The target is the ferric uptake regulation protein from Gammaproteobacteria.

Target sequence: MIDKSELLNRCTKAGKSVTPQRMAIIKQLSKSSHGVSAYDLLEQVNAAGHEFNISTIYRVLDFWTEMGVVHKIESNNTYLVCNDSHDNHLHILFHCTKCHEIEESCQFSKQISIPDNKKFIAKKNQVVELQGLCSGCKIA

Starting minibinder sequence: GLFELFVKLNAAMLDRDKKGIKKYKKIIMEKIKNNPEAQKALEDFISFFFSPKQDDYDKSDYMHRQVLKRFEEVENN

Folding the sequences together gives this model.
């Protein structure tokens, strides 16, 4: 579940307005425990009574990704709401390849030392996707 | 402070909570009563939020930043 107060605080600190469109799209996306493509998200929000076009969906998804609220899953071009608001440079996602549920683990990301030196400065909120089977799907 | 009140006002605006909007706007206006520029920035932001042009995100973000700028000026004086 999305914490509206936390979203508003984060956006306000960054000098960004939480518009009704930005809120409606993130609220719809937050209902999914798996990655959702931009086109599926478009269908979902418009089925709920909105009249967005695909360019609006991409703009809002880009906004929330830059705000660190949404993760883009590059392997399948889907998007998922971040369940952990830690100020981390690395987010580790466990992607079950059978049911496509995604679990974010801040605990494992804290065990990885990302260098911050003269040769390299990592972007914030980067994502590493690990593919496998969740406990429910690994039944043989 | 003005930041927390502005967050609460924005939440009420998103919920279309007319009583909450009136409540927090009144409290904020009293705190900025001696700063006409802050008052205008707030009124313009609220009006734009409910206008047909609200989907202009660049304009919306700009107006939001103007409110924050004026609120910081009020609290830092």
């Amino acid at each position: 579940m999305i914490d509206k107060s936390e979203l508003l605080n984060r956006c306000t600190k960054a000098g960004k307005s939480v518009t009704p469109q930005r809120m409606a799209i993130i609220k719809q996306l937050s209902k999914s425990s798996h990655g959702v493509s931009a086109y599926d998200l478009l269908e979902q929000v418009n089925a709920a009574g909105h009249e967005f076009n695909i360019s609006t969906i991409y703009r809002v998804l880009d906004f929330w990704t830059e705000m660190g609220v949404v993760h883009k899953i590059e392997s399948n071009n889907t998007y998922l709401v971040c369940n952990d608001s830690h100020d981390n440079h690395l987010h580790i996602l466990f992607h079950c390849t059978k049911c496509h549920e995604i679990e974010e683990s801040c605990q494992f990301s804290k065990q990885i030392s990302i260098p911050d030196n003269k040769k390299f400065i990592a972007k914030k909120n980067q994502v590493v996707e690990l593919q496998g089977l969740c406990s429910g799907c690994k039944i043989a | 402070g003005l930041f927390e009140l502005f967050v609460k006002l924005n939440a009420a605006m998103l919920d279309r909570d007319k009583k909450g909007i009136k409540k927090y706007k009144k409290i904020i206006m009293e705190k900025i009563k001696n700063n006409p520029e802050a008052q205008k920035a707030l009124e313009d932001f609220i009006s734009f939020f409910f206008s047909p042009k609200q989907d202009d995100y660049d304009k919306s973000d700009y107006m939001h930043r103007q409110v924050l700028k004026r609120f910081e000026e009020v609290e830092n004086n």

All structures and binding outcomes here are computed predictions, and none has been measured in an experiment.

What does F49->A do to the binder's affinity for the target? Nothing meaningful; predicted affinity holds steady. F49, in the binder's third helix, rests against the target's P20, whereas alanine keeps no lasting contact. Elsewhere, binder S60 gains a backbone hydrogen bond to target S17, and binder H64 meets target G15. The ring appears dispensable, and the starting design remains the current lead.

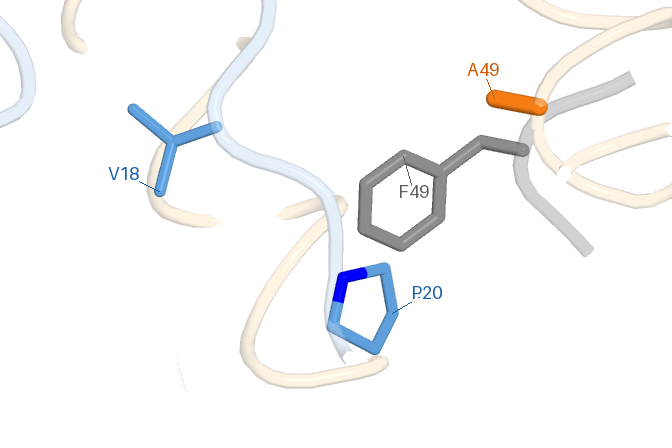
F49->A is shown near target V18 and P20, with the old side chain in gray, the new one in orange and target residues in blue. These views use one predicted model apiece and draw its polar contacts as dashes; the description keeps to bonds found in a majority of the models.

Does the D61->N design lose affinity? Yes, it is predicted to. D61, in the binder's fourth helix, lies against target K16, hydrogen bonds to the backbone of target S17 and forms a salt bridge with target R22. Asparagine has a similar shape but no charge, and this design cannot be placed reliably on the target. The missing charge is a likely cause, and D61 stays.

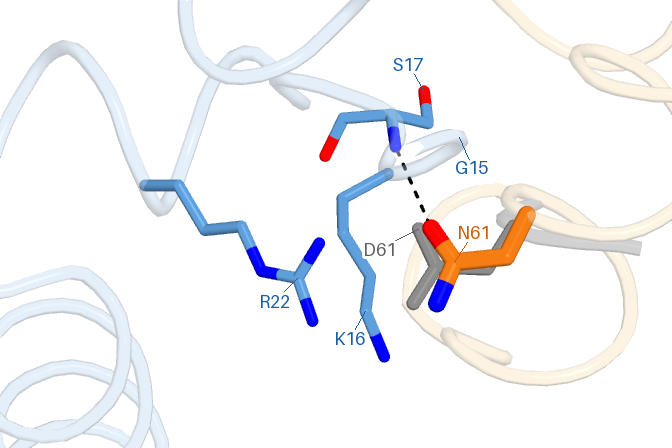
D61->N is shown with target G15, K16, S17 and R22.

Should A11->W go into the affinity-maturation round? No; it is predicted to undermine binding. A11, in the binder's first helix, only grazes target L8. With tryptophan there, no dependable binding arrangement emerges. Light contact does not guarantee spare room, and the bulky indole may simply not fit.

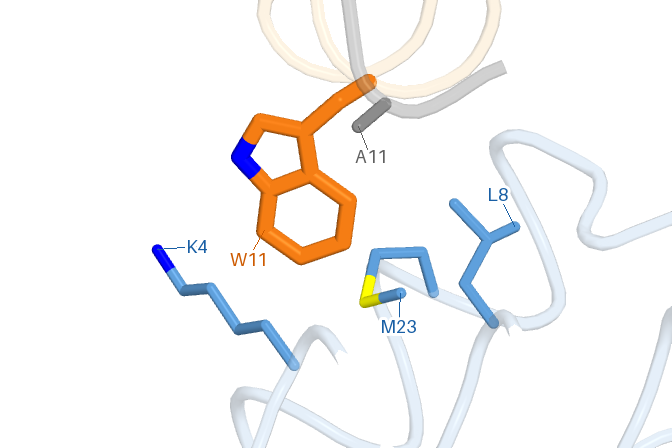
A11->W is shown with target K4, L8 and M23.

What does D61->Y do to affinity? It lowers the predicted affinity and is set aside. A large, neutral ring replaces the carboxylate that engages target R22 and the S17 backbone, and the binder's placement becomes uncertain. Bulk could contribute, but lost charge would also account for the asparagine result.

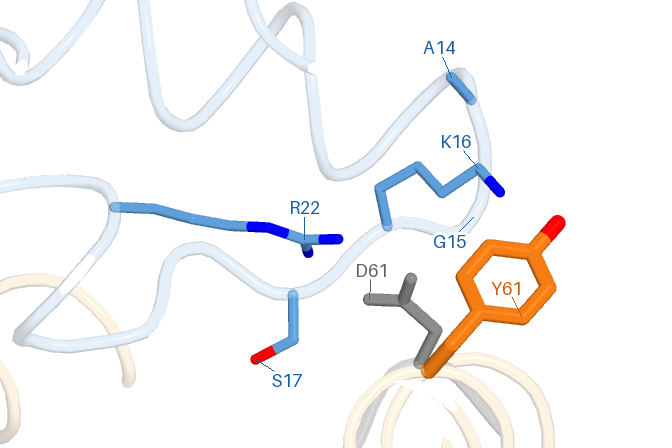
D61->Y, laid onto the earlier design's pose, is shown with target A14, G15, K16, S17 and R22.

Does D61->A cost the binder affinity? Yes, computed affinity falls, so the aspartate is kept. Alanine's methyl group can neither pair with target R22 nor hydrogen bond to target S17, and again no clear binding geometry appears. Since a small replacement also does worse, crowding alone is an unlikely explanation at this position.

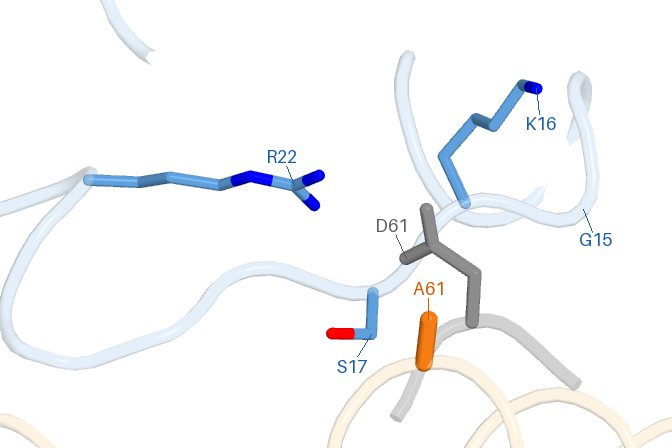
D61->A is shown with target G15, K16, S17 and R22.

Should L68->F be taken forward? It is optional, since predicted binding seems unaffected. In the binder's fourth helix, leucine and phenylalanine both lean on target T12. Binder V7 shifts from target T12 to L8, binder N10 also meets that leucine, and binder H64 gains a hydrogen bond to target T12. Either hydrophobic side chain seems adequate, and the current lead keeps L68.

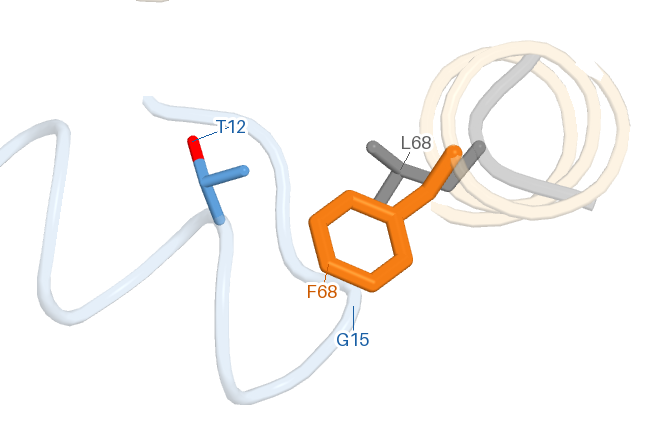
L68->F is shown with target T12 and G15.

What happens to affinity with D55->A? It holds steady in the prediction. D55 sits in a binder loop and only skims target Q21 and R59; alanine still skims Q21. The hydrogen bond from binder S60 to target S17 also disappears. Unlike D61, this aspartate forms no salt bridge, which may be why its charge matters little. The current lead is unchanged.

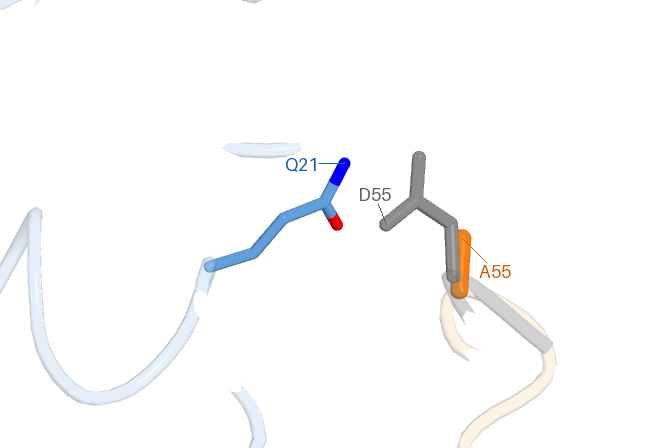
D55->A is shown with target Q21.

Does the F49->Q design lose affinity? No, modelled affinity is preserved. Glutamine finds no stable partner on the target, and both it and binder Q54 are now off target P20. Meanwhile, binder L14 reaches target K4 and binder H64 reaches target G15. Position 49 thus tolerates a polar side chain as well as a small one, though neither displaces the current lead.

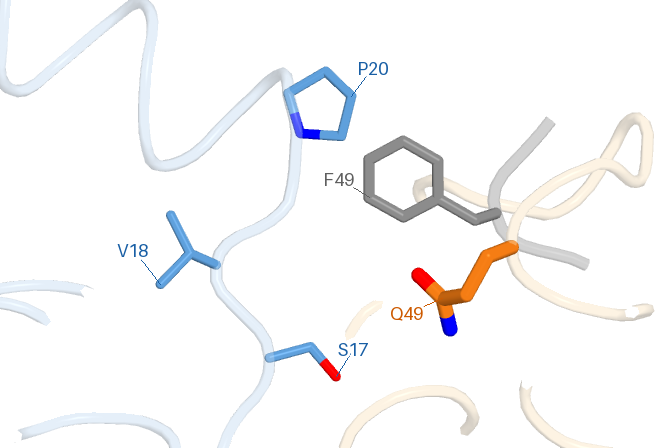
F49->Q is shown with target S17, V18 and P20.

Does R65->F belong in affinity maturation? It is optional at best: predicted binding is about the same, but the bound arrangement is doubtful. R65, in the binder's fourth helix, touches target G15 and brings a positive charge close to target K16. Phenylalanine would remove that possible repulsion, but without a trustworthy structure its own contacts are unknown. R65 stays.

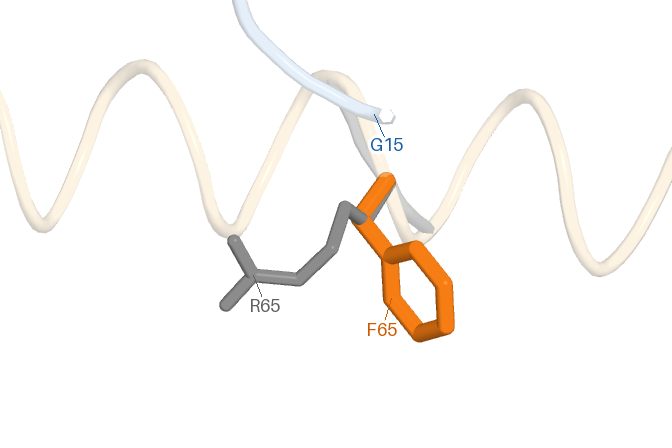
R65->F is shown with target G15.

What does Q54->N do to affinity? It raises predicted affinity by a large margin, and this design becomes the current lead. In the binder loop, glutamine presses against target P20, while asparagine, shorter by a methylene, only brushes target T19 and P20. Binder S60 also loses its hydrogen bond to target S17. These contacts do not explain the gain. Asparagine may suit the loop's backbone shape better, but that is conjecture.

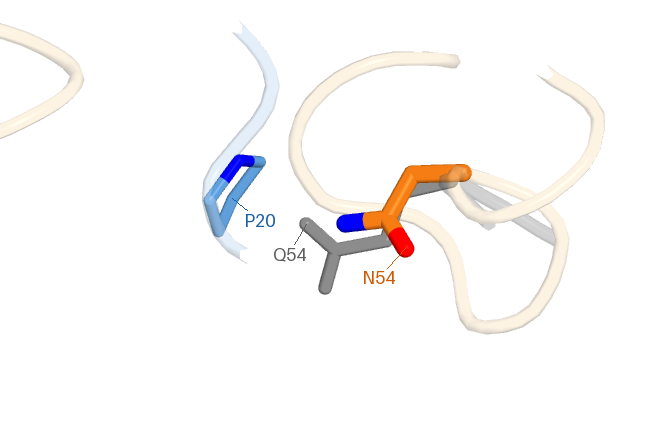
Q54->N is shown with target P20.

Is affinity lost when F45->V is added? Yes, it is predicted to drop, and F45 is retained. This phenylalanine in the binder's third helix has only glancing contact with target S17, and valine has none that persists. Binder S60 and D61 gain hydrogen bonds to target S17, but binder H64 comes away from target T12 and K16. The ring may help indirectly, by supporting the helices that present other side chains.

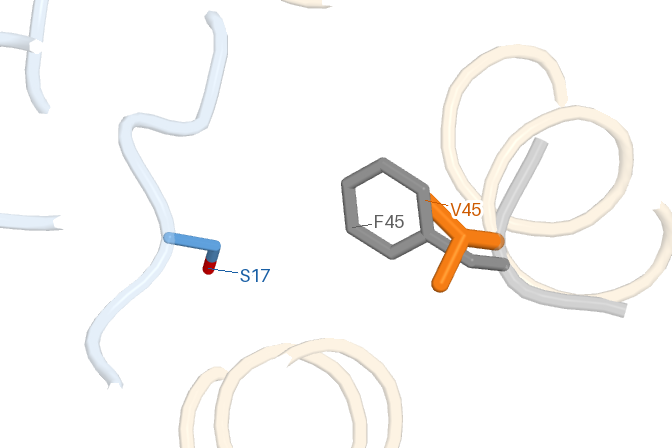
F45->V is shown with target S17.

Should V7->I go into the affinity-maturation round? Yes; it is predicted to boost binding, and it joins N54 in the current lead. Valine, in the binder's first helix, contacts target T12, whereas isoleucine settles against target L8 and N9. The extra carbon plausibly improves the fit to this target helix while keeping the side chain branched and hydrophobic.

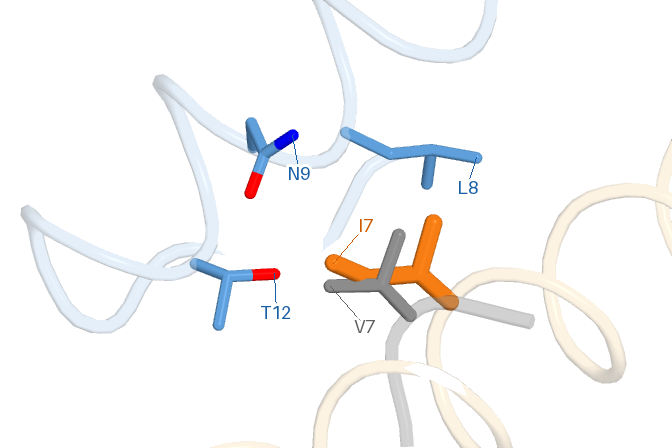
V7->I is shown with target L8, N9 and T12.

What does D61->N do to affinity in this new background? It lowers predicted affinity sharply and is discarded. In the current lead, D61 forms salt bridges with both target K16 and R22 and hydrogen bonds to the target's S17 backbone. The neutral amide cannot make those ion pairs, and the design has no reliable docking position. Gains elsewhere evidently do not replace the aspartate.

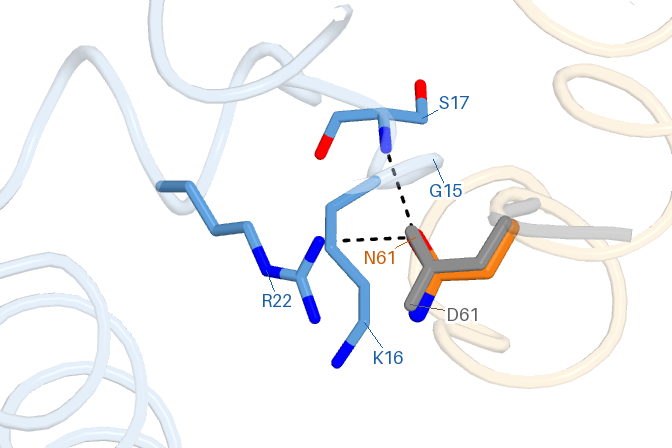
D61->N is shown with target G15, K16, S17 and R22.

Does the A11->P design lose affinity? Yes, the computed loss is large, so alanine stays. A11 lightly touches target K4 and L8, and with proline the binder's position is unresolved. Such faint contacts seem unlikely to explain so much. Proline lacks the backbone NH used in helical hydrogen bonding, so it probably distorts the binder's first helix.

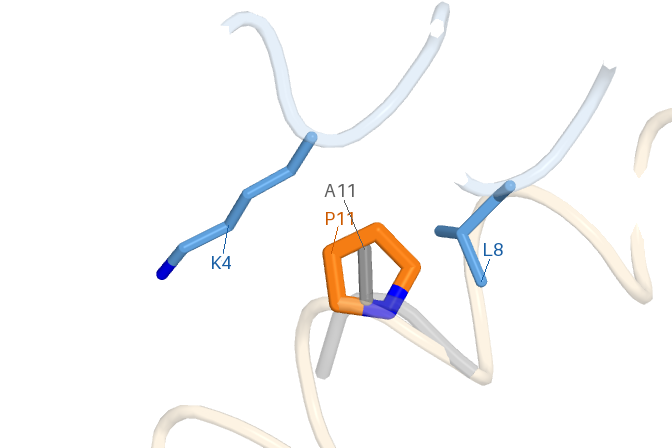
A11->P is shown with target K4 and L8.

Should D61->G be carried along? No; it is expected to undermine binding severely. Glycine removes the side chain that engages target K16, S17 and R22, and no convincing complex results. It may also loosen the binder's fourth helix, but what it shares with asparagine, tyrosine and alanine is the absence of a negative charge.

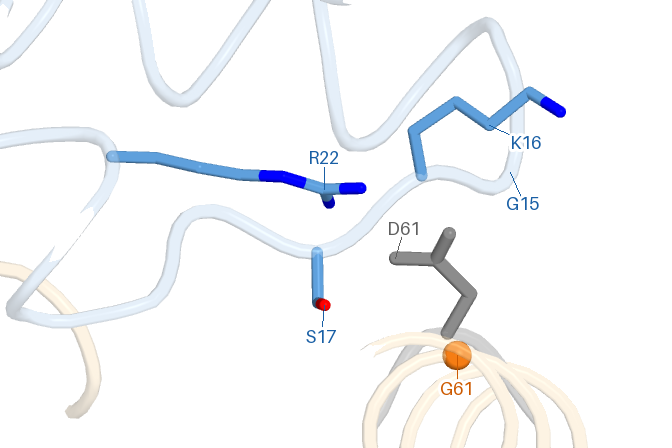
D61->G is shown with target G15, K16, S17 and R22.

What does N10->Y do to affinity? It greatly lowers the predicted value, and N10 is kept. Asparagine, in the binder's first helix, lies against target L8. Tyrosine keeps that contact, reaches target V18, and hydrogen bonds to target S17 and the V18 backbone. Binder H64 also gains a hydrogen bond to the backbone of target K16. The contacts leave the loss unexplained, and they show that a busier interface need not be a better one.

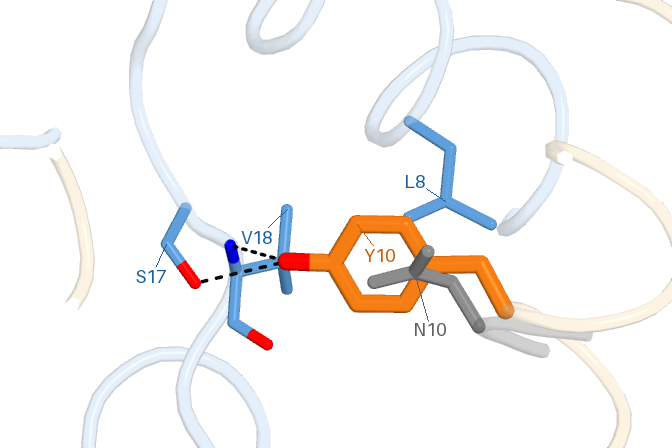
N10->Y is shown with target L8, S17 and V18.

Does A11->I give up affinity? No, predicted affinity is preserved, and the current lead stands. Where alanine hardly reaches target K4 and L8, isoleucine nestles against target K4, S5 and L8. However, binder L14 loses its hold on target K4 and L8, so the changes may cancel. Position 11 appears to accept moderate bulk, though not tryptophan's size or proline's backbone.

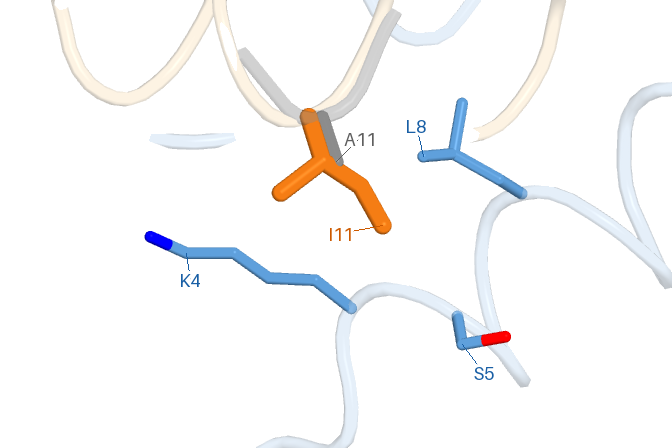
A11->I is shown with target K4, S5 and L8.

Should Y57->F go into the affinity-maturation round? Yes; it boosts modelled binding and becomes the current lead. From the binder's fourth helix, either ring sits among target T19, Q21, R22, R59 and V60. Removing the hydroxyl ends tyrosine's hydrogen bond to target Q21, but binder N54 now bonds to that glutamine. The ring seems to be what counts, and phenylalanine may avoid the cost of stripping water from a hydroxyl.

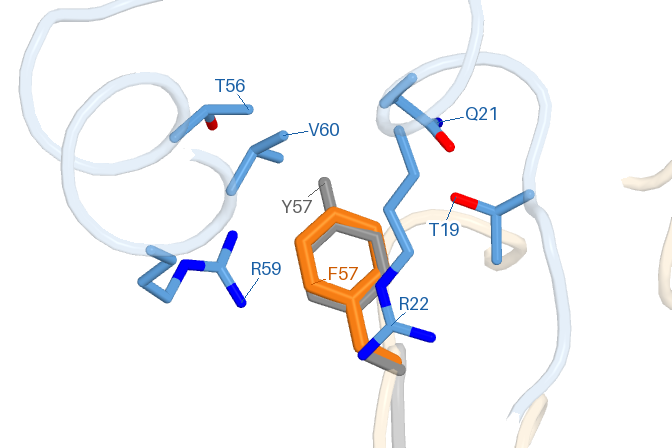
Y57->F is shown with target T19, Q21, R22, T56, R59 and V60.

The best design overall carries V7->I/Q54->N/Y57->F. It is predicted to bind far better than the starting design, and its interface is modelled with confidence.

Final sequence: GLFELFIKLNAAMLDRDKKGIKKYKKIIMEKIKNNPEAQKALEDFISFFFSPKNDDFDKSDYMHRQVLKRFEEVENN

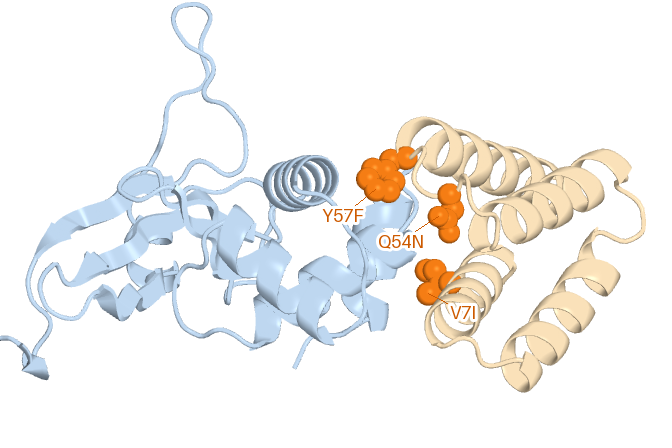
The whole final complex is shown with the target in pale blue, the binder in pale orange and the side chains changed by V7->I/Q54->N/Y57->F as orange spheres.

So what does this target want from a binder? The predictions most consistently favor aspartate at binder position 61, facing target K16, R22 and the S17 backbone. They also favor phenylalanine at 57, among target T19, Q21, R22, R59 and V60, and asparagine at loop position 54, whose benefit appears even before it hydrogen bonds to target Q21. On the binder's first helix, they prefer isoleucine at 7 against target L8 and N9.

Binder L14 covers target K4, L8, V18 and M23, binder D15 pairs with target K4, and binder H64 rests on target T12, K16 and S17, although no mutation tests these positions directly. Binder positions 49, 55 and 68 tolerate the replacements tried, as does 65 with less certainty.

The predictions argue against neutralizing binder position 61, placing proline or tryptophan at 11, enlarging 10 to tyrosine, or shrinking 45 to valine. What they reward here is conservative change, a carbon added or removed or a hydroxyl dropped, around an intact charged anchor.